The target was thioredoxin-dependent peroxiredoxin.

Target sequence: MSAGNAQIGKPAPDFTATAVMPDGQFKDLKLSDYRGKYVVFFFYPLDFTFVCPTEIIAFSDRVEEFKKLNTEVIAASVDSHFSHLAWTNSPRKDGGLGPMKIPLVSDTRHTISKDYGVLKEDEGISFRGLFIIDEKGILRQITINDLPVGRSVDETLRLVQAFQHTDKYGEGEFS

Starting binder sequence: MDEEFLEELRELARYFRRVQKRILSSGEDDEEIERQLRRARRELIRRFDELQRRYEAEQRARQ

The two are predicted to dock like this:
Amino acid sequence: MSAGNAQIGKPAPDFTATAVMPDGQFKDLKLSDYRGKYVVFFFYPLDFTFVCPTEIIAFSDRVEEFKKLNTEVIAASVDSHFSHLAWTNSPRKDGGLGPMKIPLVSDTRHTISKDYGVLKEDEGISFRGLFIIDEKGILRQITINDLPVGRSVDETLRLVQAFQHTDKYGEGEFS
Amino acid sequence: MDEEFLEELRELARYFRRVQKRILSSGEDDEEIERQLRRARRELIRRFDELQRRYEAEQRARQ
Repeated sequence: MSAGNAQIGKPAPDFTATAVMPDGQFKDLKLSDYRGKYVVFFFYPLDFTFVCPTEIIAFSDRVEEFKKLNTEVIAASVDSHFSHLAWTNSPRKDGGLGPMKIPLVSDTRHTISKDYGVLKEDEGISFRGLFIIDEKGILRQITINDLPVGRSVDETLRLVQAFQHTDKYGEGEFS
Repeated sequence: MDEEFLEELRELARYFRRVQKRILSSGEDDEEIERQLRRARRELIRRFDELQRRYEAEQRARQ
């Protein structure tokens, strides 16, 4: 169980932080600006690790499938936005991300990771956490893994679709 | 971001890739390779922090 402020059924912790945008520009990204859309927000431990960033790349390569569901995808780590930018300029064949179609948020103060309950305090890095936040900013799903397992684009898409169906059914289907 | 800083980031990342390749092809055992890769990454991140501080100081000086 995460120890942060992230609780299913409650507003997801808000934040403003610098992100590297898909066009390569730095922009301050505020979570509450995403009202009206679902958000898939996930953490990864570190930039420039020597483990293949296959999951991060898969979410980026398939981001249009989320956008068709009125859903945005955002990633974060504790590294600076300068590190993020450099990693996107590293070829995938060398373990880099290459060009990314999703924003990469910089959590250098660790406050976002702490608020979401994914900060490894002793190491100053994040667990692999994935959060689904609905159109009203309410946290609907928490997935946190210590190991590099279990975060698939297909499962995340299925969950978003399931929540959206429930939203629609509950809002008007009993008339 | 000005082009000079962007090119410095790219050059630092290219240098790191060369160091990474040397470590991986060094012939050392896996434990030593991992130790050297972690050390190299820490140094890379330190250099990115230095570049960021310089960029921020230059932006303030332009006011």

Every structure and outcome here came from a model's predictions, and nothing was measured at the bench.

## Round 1

We begin with binder leucine 9 to alanine, leucine 37 to phenylalanine and leucine 44 to isoleucine. The starting design, our template, had no reliable docking position and hence no contacts to name. Predicted affinity worsened. The variant also failed to settle, leaving no structural explanation.

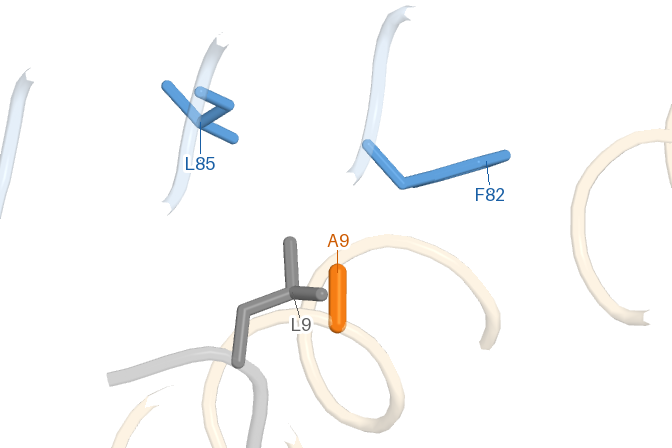
Leucine 9 to alanine near target Phe82 and Leu85, with the old side chain gray, the new one orange and target residues blue. Each close-up shows one of several predicted models, with close polar atoms joined by dashes; some don't hold up in repeat predictions, and the text doesn't count them.

## Round 2

Next came lysine 21 to arginine and phenylalanine 48 to tryptophan, one in each binder helix, neither with known partners. Per the model, the pair probably impaired recognition. The placement remained uncertain.

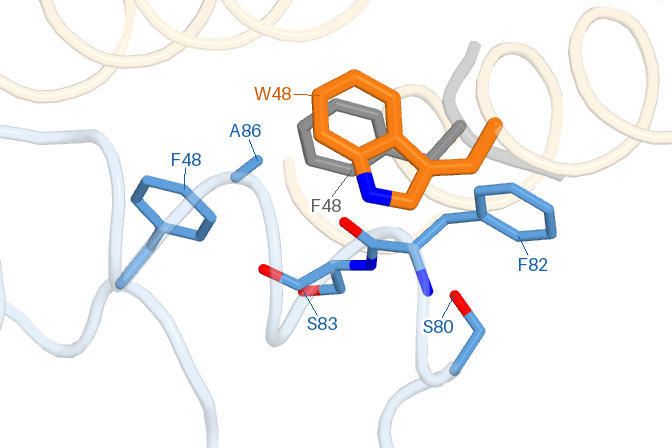
Binder phenylalanine 48 to tryptophan, with target Phe48, Phe82 and Ser83.

## Round 3

On the same unplaced template, leucine 9 went to aspartate, arginine 17 to asparagine and arginine 41 to histidine. The modelled variant was seemingly a weaker binder. Again, no dependable interface emerged.

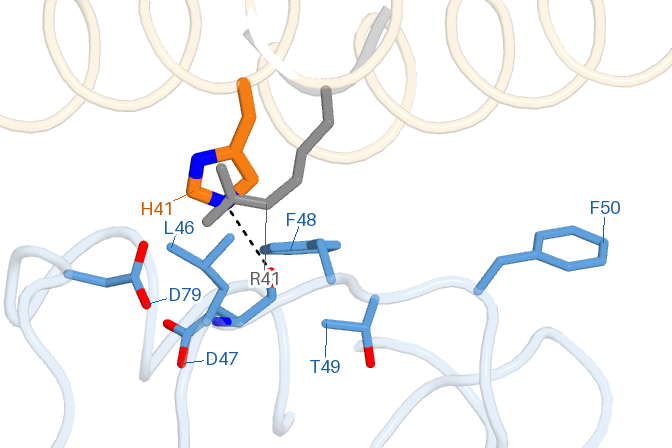
Arginine 41 to histidine, with target Leu46, Asp47 and Asp79.

## Round 4

Still without contacts to go on, we had methionine 1 to glutamine, leucine 9 to isoleucine and arginine 41 to aspartate. Computed affinity fell. With neither design convincingly docked, the cause stayed open.

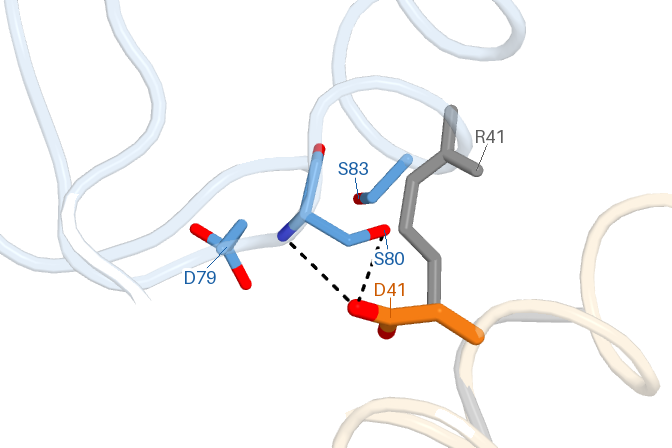
Arginine 41 to aspartate near target Asp79, Ser80 and Ser83, with the old binder laid onto the new pose.

## Round 5

Then came phenylalanine 16 to histidine, lysine 21 to leucine and isoleucine 45 to methionine, none with established partners. The model suggested greatly enhanced recognition, and this became the template.

The binder now docked convincingly. Its His16 lay against target Phe48 and hydrogen-bonded to that residue's backbone, its Met45 met target Phe48 and Ser83, and its Leu21 made no lasting contact. A polar ring and a flexible hydrophobic chain plausibly suited this aromatic loop, though the three changes shared the credit.

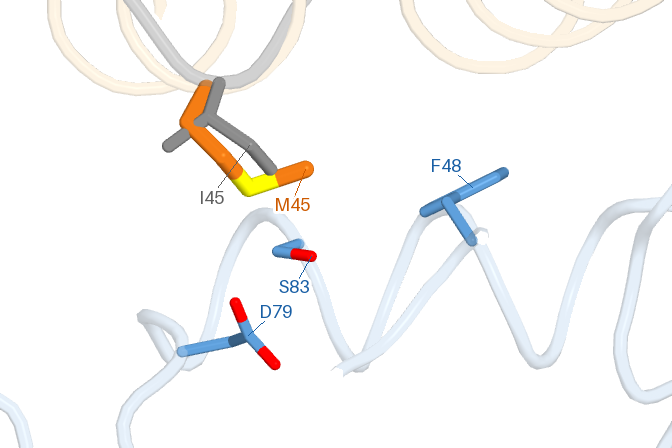
Isoleucine 45 to methionine, with target Phe48, Asp79 and Ser83.

## Round 6

In the first helix, leucine 9 went to isoleucine, arginine 17 to glycine and leucine 24 to isoleucine. The originals had touched target Leu85 and Ala86, Asp94, and Phe50, respectively. In the modelled complex, binding looked much weaker.

Both isoleucines kept their partners, Ile9 adding target Phe82, but Gly17 lost its contact. Glycine may also have loosened the helix.

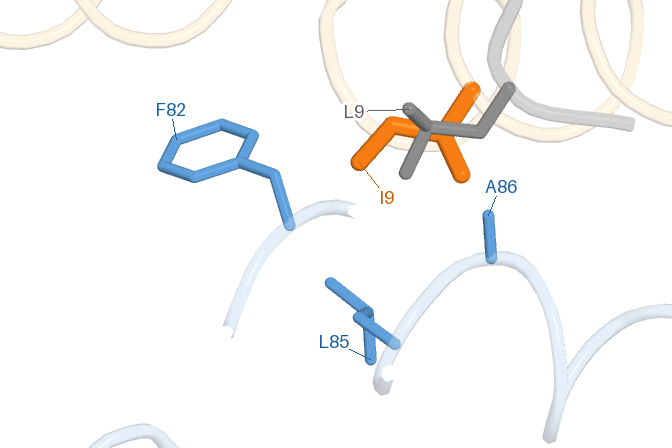
Leucine 9 to isoleucine, with target Phe82, Leu85 and Ala86.

## Round 7

Here we had arginine 10 to phenylalanine, arginine 41 to glutamine and phenylalanine 48 to methionine. Arg10 had hydrogen-bonded to target Asn89. Arg41 had touched target Leu46, bonded to the Asp47 backbone and formed a salt bridge with Asp79. Binder Phe48 had rested on target Phe48, Ser83 and Ala86. Predicted affinity dropped sharply.

The bonds to target Asn89 and the salt bridge vanished, and binder Met48 kept only target Ser83. Any of these losses could have mattered.

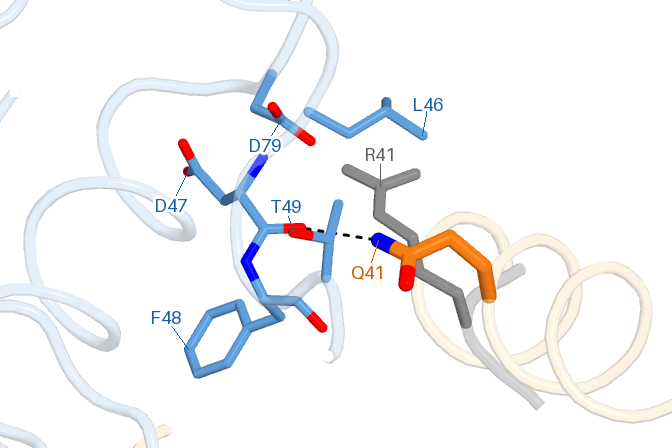
Arginine 41 to glutamine, with target Leu46, Asp47 and Asp79.

## Round 8

The changes were phenylalanine 5 to isoleucine, arginine 39 to glutamate and arginine 41 to histidine. Phe5 had touched target Phe82, Arg39 had no regular partner, and Arg41 had bridged to target Asp79. According to the model, recognition probably suffered.

Ile5 only grazed target Phe82. His41 hydrogen-bonded to target Asp79, perhaps a poor substitute for a charge pair.

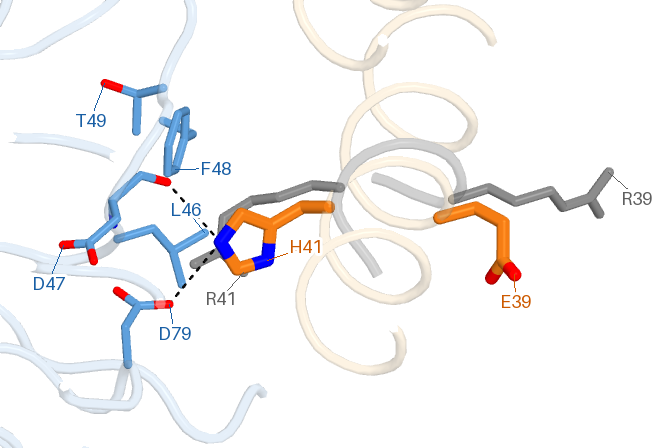
Arginine 41 to histidine and arginine 39 to glutamate, with target Leu46, Asp47 and Asp79.

## Round 9

Now histidine 16 went to isoleucine, phenylalanine 48 to tyrosine and aspartate 49 to glutamine. The first two had flanked target Phe48, while the third had brushed target Ser80. The modelled variant seemed a far weaker binder.

It no longer docked reliably. Isoleucine could not supply histidine's side-chain hydrogen bond, and tyrosine's hydroxyl may have fitted poorly.

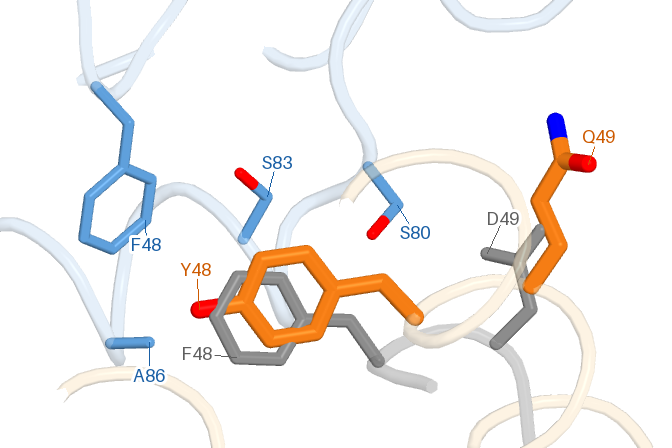
Binder phenylalanine 48 to tyrosine and aspartate 49 to glutamine, with target Phe48, Ser80 and Ser83.

## Round 10

Next were alanine 13 to lysine and glutamine 20 to threonine. Ala13 had sat against target Phe48, and Gln20 had bonded to that residue's backbone. Expected affinity fell steeply.

The placement became uncertain. Lysine may have crowded a snug spot, and threonine was probably too short for the bond.

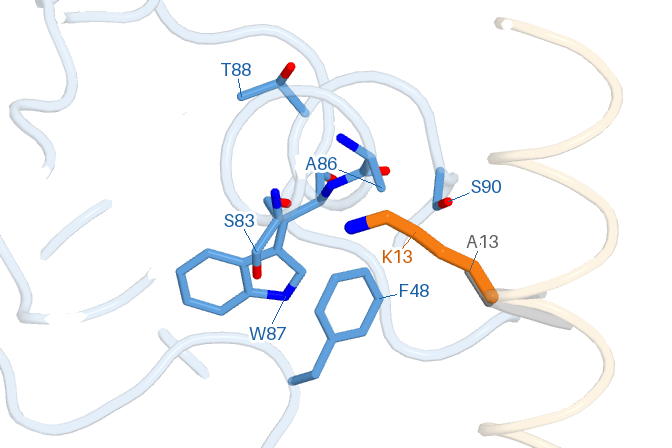
Alanine 13 to lysine near target Phe48 and Ala86, with the variant laid onto the template's pose.

## Round 11

Arginine 17 went to histidine and methionine 45 to tyrosine. They had touched target Asp94, and target Phe48 and Ser83, respectively. Per the model, recognition was probably badly impaired.

His17 added target Phe50 and Gly95. Tyr45, however, left its partners and bonded to target Asp79, while binder Arg41 lost its salt bridge there. The tyrosine may have displaced a more valuable interaction.

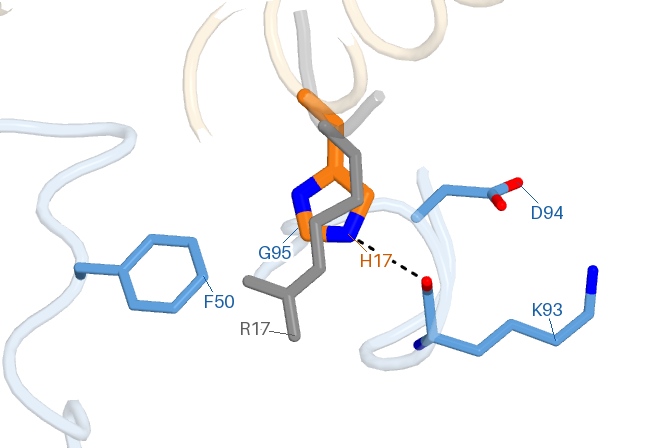
Arginine 17 to histidine, with target Phe50, Asp94 and Gly95.

## Round 12

Then came leucine 24 to alanine and glutamine 52 to serine, which had rested on target Phe50 and Phe82, respectively. The modelled variant was seemingly a stronger binder and became the template.

Both smaller residues kept their partners, and binder Glu56 also reached target Phe82. Less bulk may have let the helices sit more comfortably.

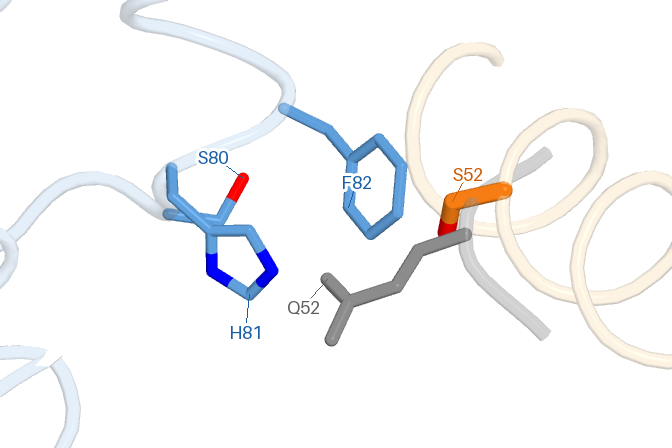
Glutamine 52 to serine, with target Ser80, His81 and Phe82.

## Round 13

We then had methionine 1 to arginine, glutamine 20 to lysine and arginine 41 to asparagine. Met1 had touched target Phe26 and Leu85, Gln20 target Phe48 and Phe50, and Arg41 target Leu46, Asp47 and Asp79. Predicted affinity worsened greatly.

No dependable docking survived. New charges beside hydrophobic residues and the removal of the bridging arginine were both plausible causes.

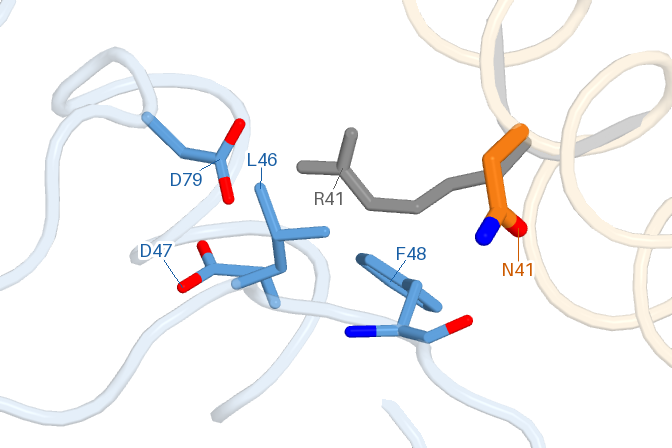
Arginine 41 to asparagine near target Asp47 and Asp79, with the variant laid onto the template's pose.

## Round 14

Phenylalanine 5 went to tyrosine, as did arginine 41. The former had leaned on target Phe82, the latter had engaged target Leu46, Asp47 and Asp79. The model pointed to much poorer recognition.

Tyr5 merely skimmed the surface, and Tyr41 kept target Leu46 but offered Asp79 only a hydrogen bond. Binder His16 and Met45 lost their packing against target Phe48, which a new salt bridge from binder Arg38 to target Glu123 apparently could not offset.

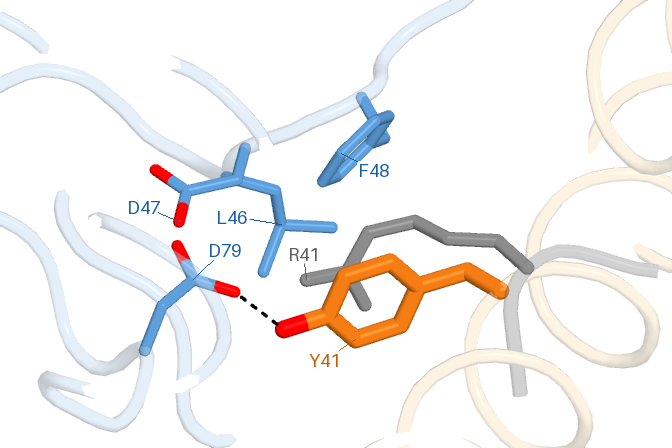
Arginine 41 to tyrosine, with target Leu46, Asp47 and Asp79.

## Round 15

The pair here was alanine 24 to isoleucine and methionine 45 to arginine. Ala24 had touched target Phe50, and Met45 target Phe48 and Ser83. As modelled, the variant appeared to bind far more weakly.

Ile24 kept its partner, but Arg45 made only glancing contacts, and binder Arg41 lost its bonds to target Asp47 and Asp79. Like tyrosine earlier, a larger, more polar residue at 45 seemed to disturb its neighbor.

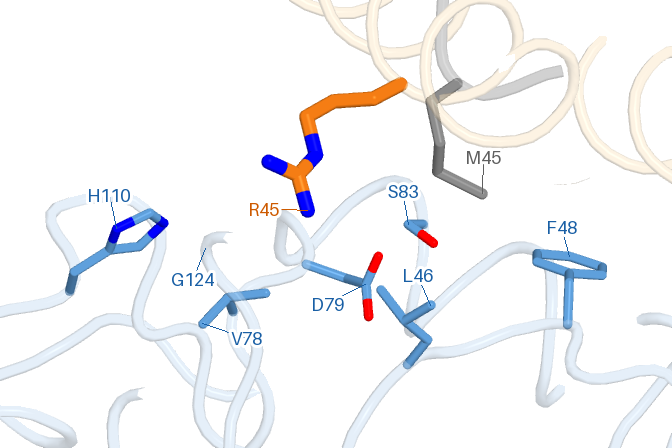
Methionine 45 to arginine, with target Leu46, Phe48, Asp79 and Ser83.

## Round 16

Next, methionine 1 went to leucine, leucine 9 to asparagine and arginine 17 to lysine. They had touched target Phe26 and Leu85, Leu85 and Ala86, and Asp94 and Gly95, respectively. Computed affinity declined sharply.

Lys17 preserved its contacts, but Leu1 came away and Asn9 kept only target Ala86. Uncovering the hydrophobic patch around target Leu85 likely contributed.

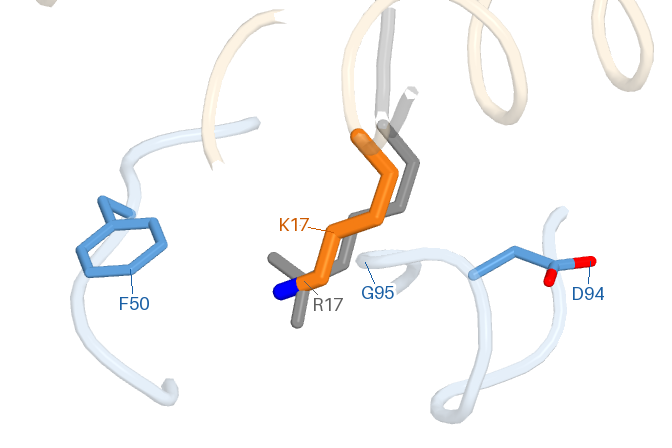
Arginine 17 to lysine, with target Phe50, Asp94 and Gly95.

## Round 17

In the second helix, leucine 51 went to isoleucine and serine 52 to glutamine. Leu51 had no consistent partner, while Ser52 had touched target Phe82. Per the model, recognition was probably enhanced, and this became the template.

Both new residues met target Phe82, though binder Glu56 left it, and binder Gln20 gained a bond to the target Thr49 backbone. Isoleucine's branching may have covered the ring better. Since glutamine was back, serine had evidently not been essential.

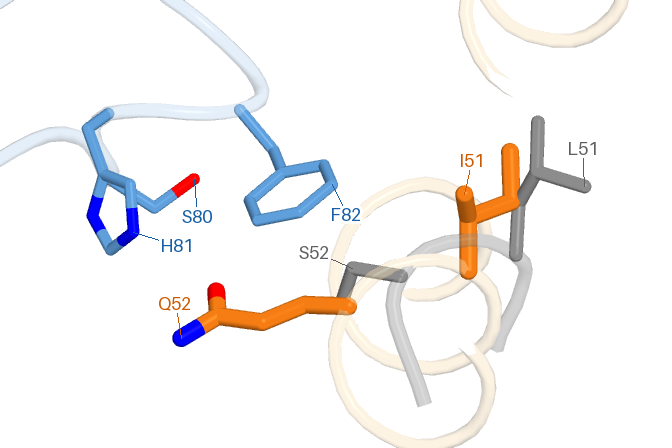
Serine 52 to glutamine and leucine 51 to isoleucine, with target Ser80, His81 and Phe82.

## Round 18

Arginine 17 went to glutamine and aspartate 49 to serine. Arg17 had lain against target Asp94 and bonded to its backbone, while Asp49 had grazed target Ser80. The modelled variant looked like a weaker binder.

Gln17 kept the contact without the bond, Ser49 had no stable partner, and binder Gln20 lost its bond to target Thr49. Arginine's reach and charge may have suited the acidic loop better.

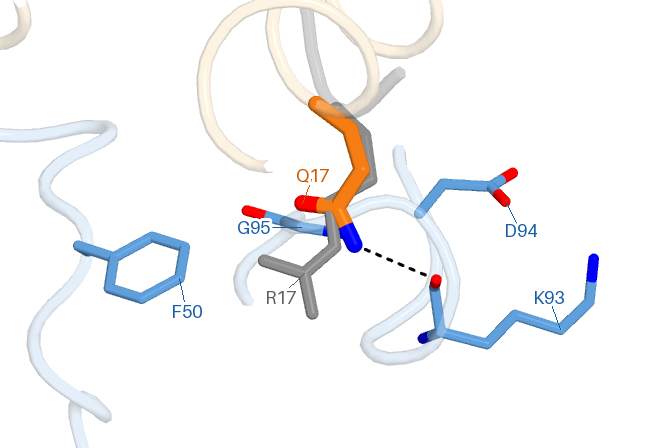
Arginine 17 to glutamine, with target Phe50, Lys93, Asp94 and Gly95.

## Round 19

Leucine 9 went to tyrosine and arginine 41 to alanine. Leu9 had nestled against target Phe82, Leu85 and Ala86, and Arg41 had engaged target Leu46, Asp47 and Asp79. Predicted affinity fell greatly.

The model could no longer place the binder reliably. Tyrosine may have been too bulky, and alanine could form no salt bridge.

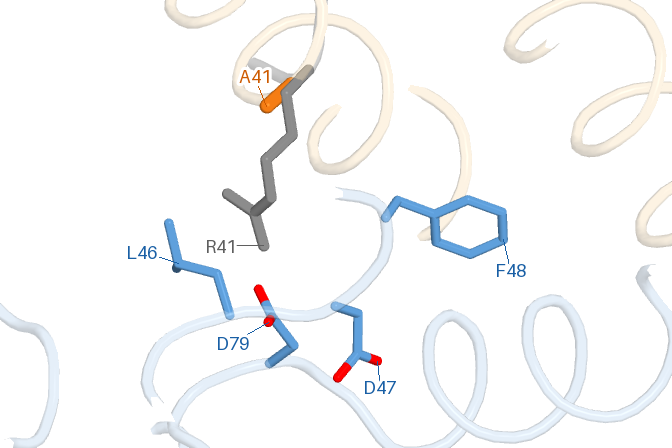
Arginine 41 to alanine near target Leu46, Asp47 and Asp79, with the variant laid onto the template's pose.

## What the predictions favored

The best design came from round 17, with a confidently modelled interface and predicted binding far above the start. It carried forward His16, Leu21, Ala24, Met45 and Ile51.

Its sequence: MDEEFLEELRELARYHRRVQLRIASSGEDDEEIERQLRRARRELMRRFDEIQRRYEAEQRARQ

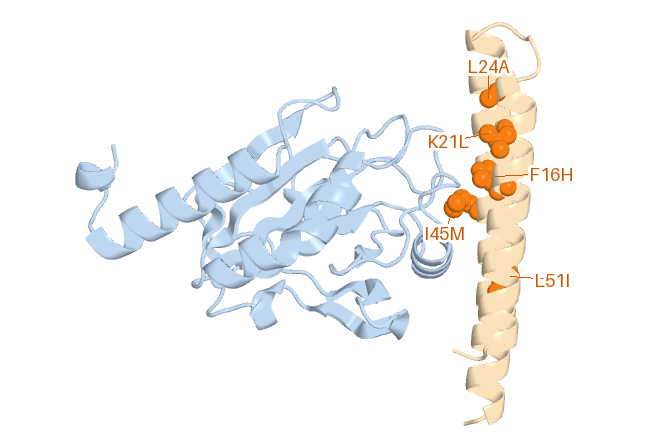
The whole final complex, with the target pale blue, the binder pale orange and side chains differing from the start as orange spheres.

Changes always came in groups, so each preference was an inference. The predictions favored enclosing target Phe48 with a small Ala13, the rings of His16 and Phe48, and hydrophobic Leu44 and Met45 from the binder. Target Phe50 suited binder Ala24 and Leu37. The target's Phe82 and Leu85 patch took nonpolar cover from binder Met1, Leu6, Leu9 and Ile51, helped by Gln52 and Tyr55.

Around that core, the model favored long polar binder side chains: Arg41 for target Asp47 and Asp79, Gln20 for the backbone of target Phe48 and Thr49, Arg10 for target Asn89, and Arg17 for target Asp94. It argued against replacing those residues, putting polar or bulky groups at binder positions 9, 13 or 45, and trading the Arg41 salt bridge for contacts elsewhere.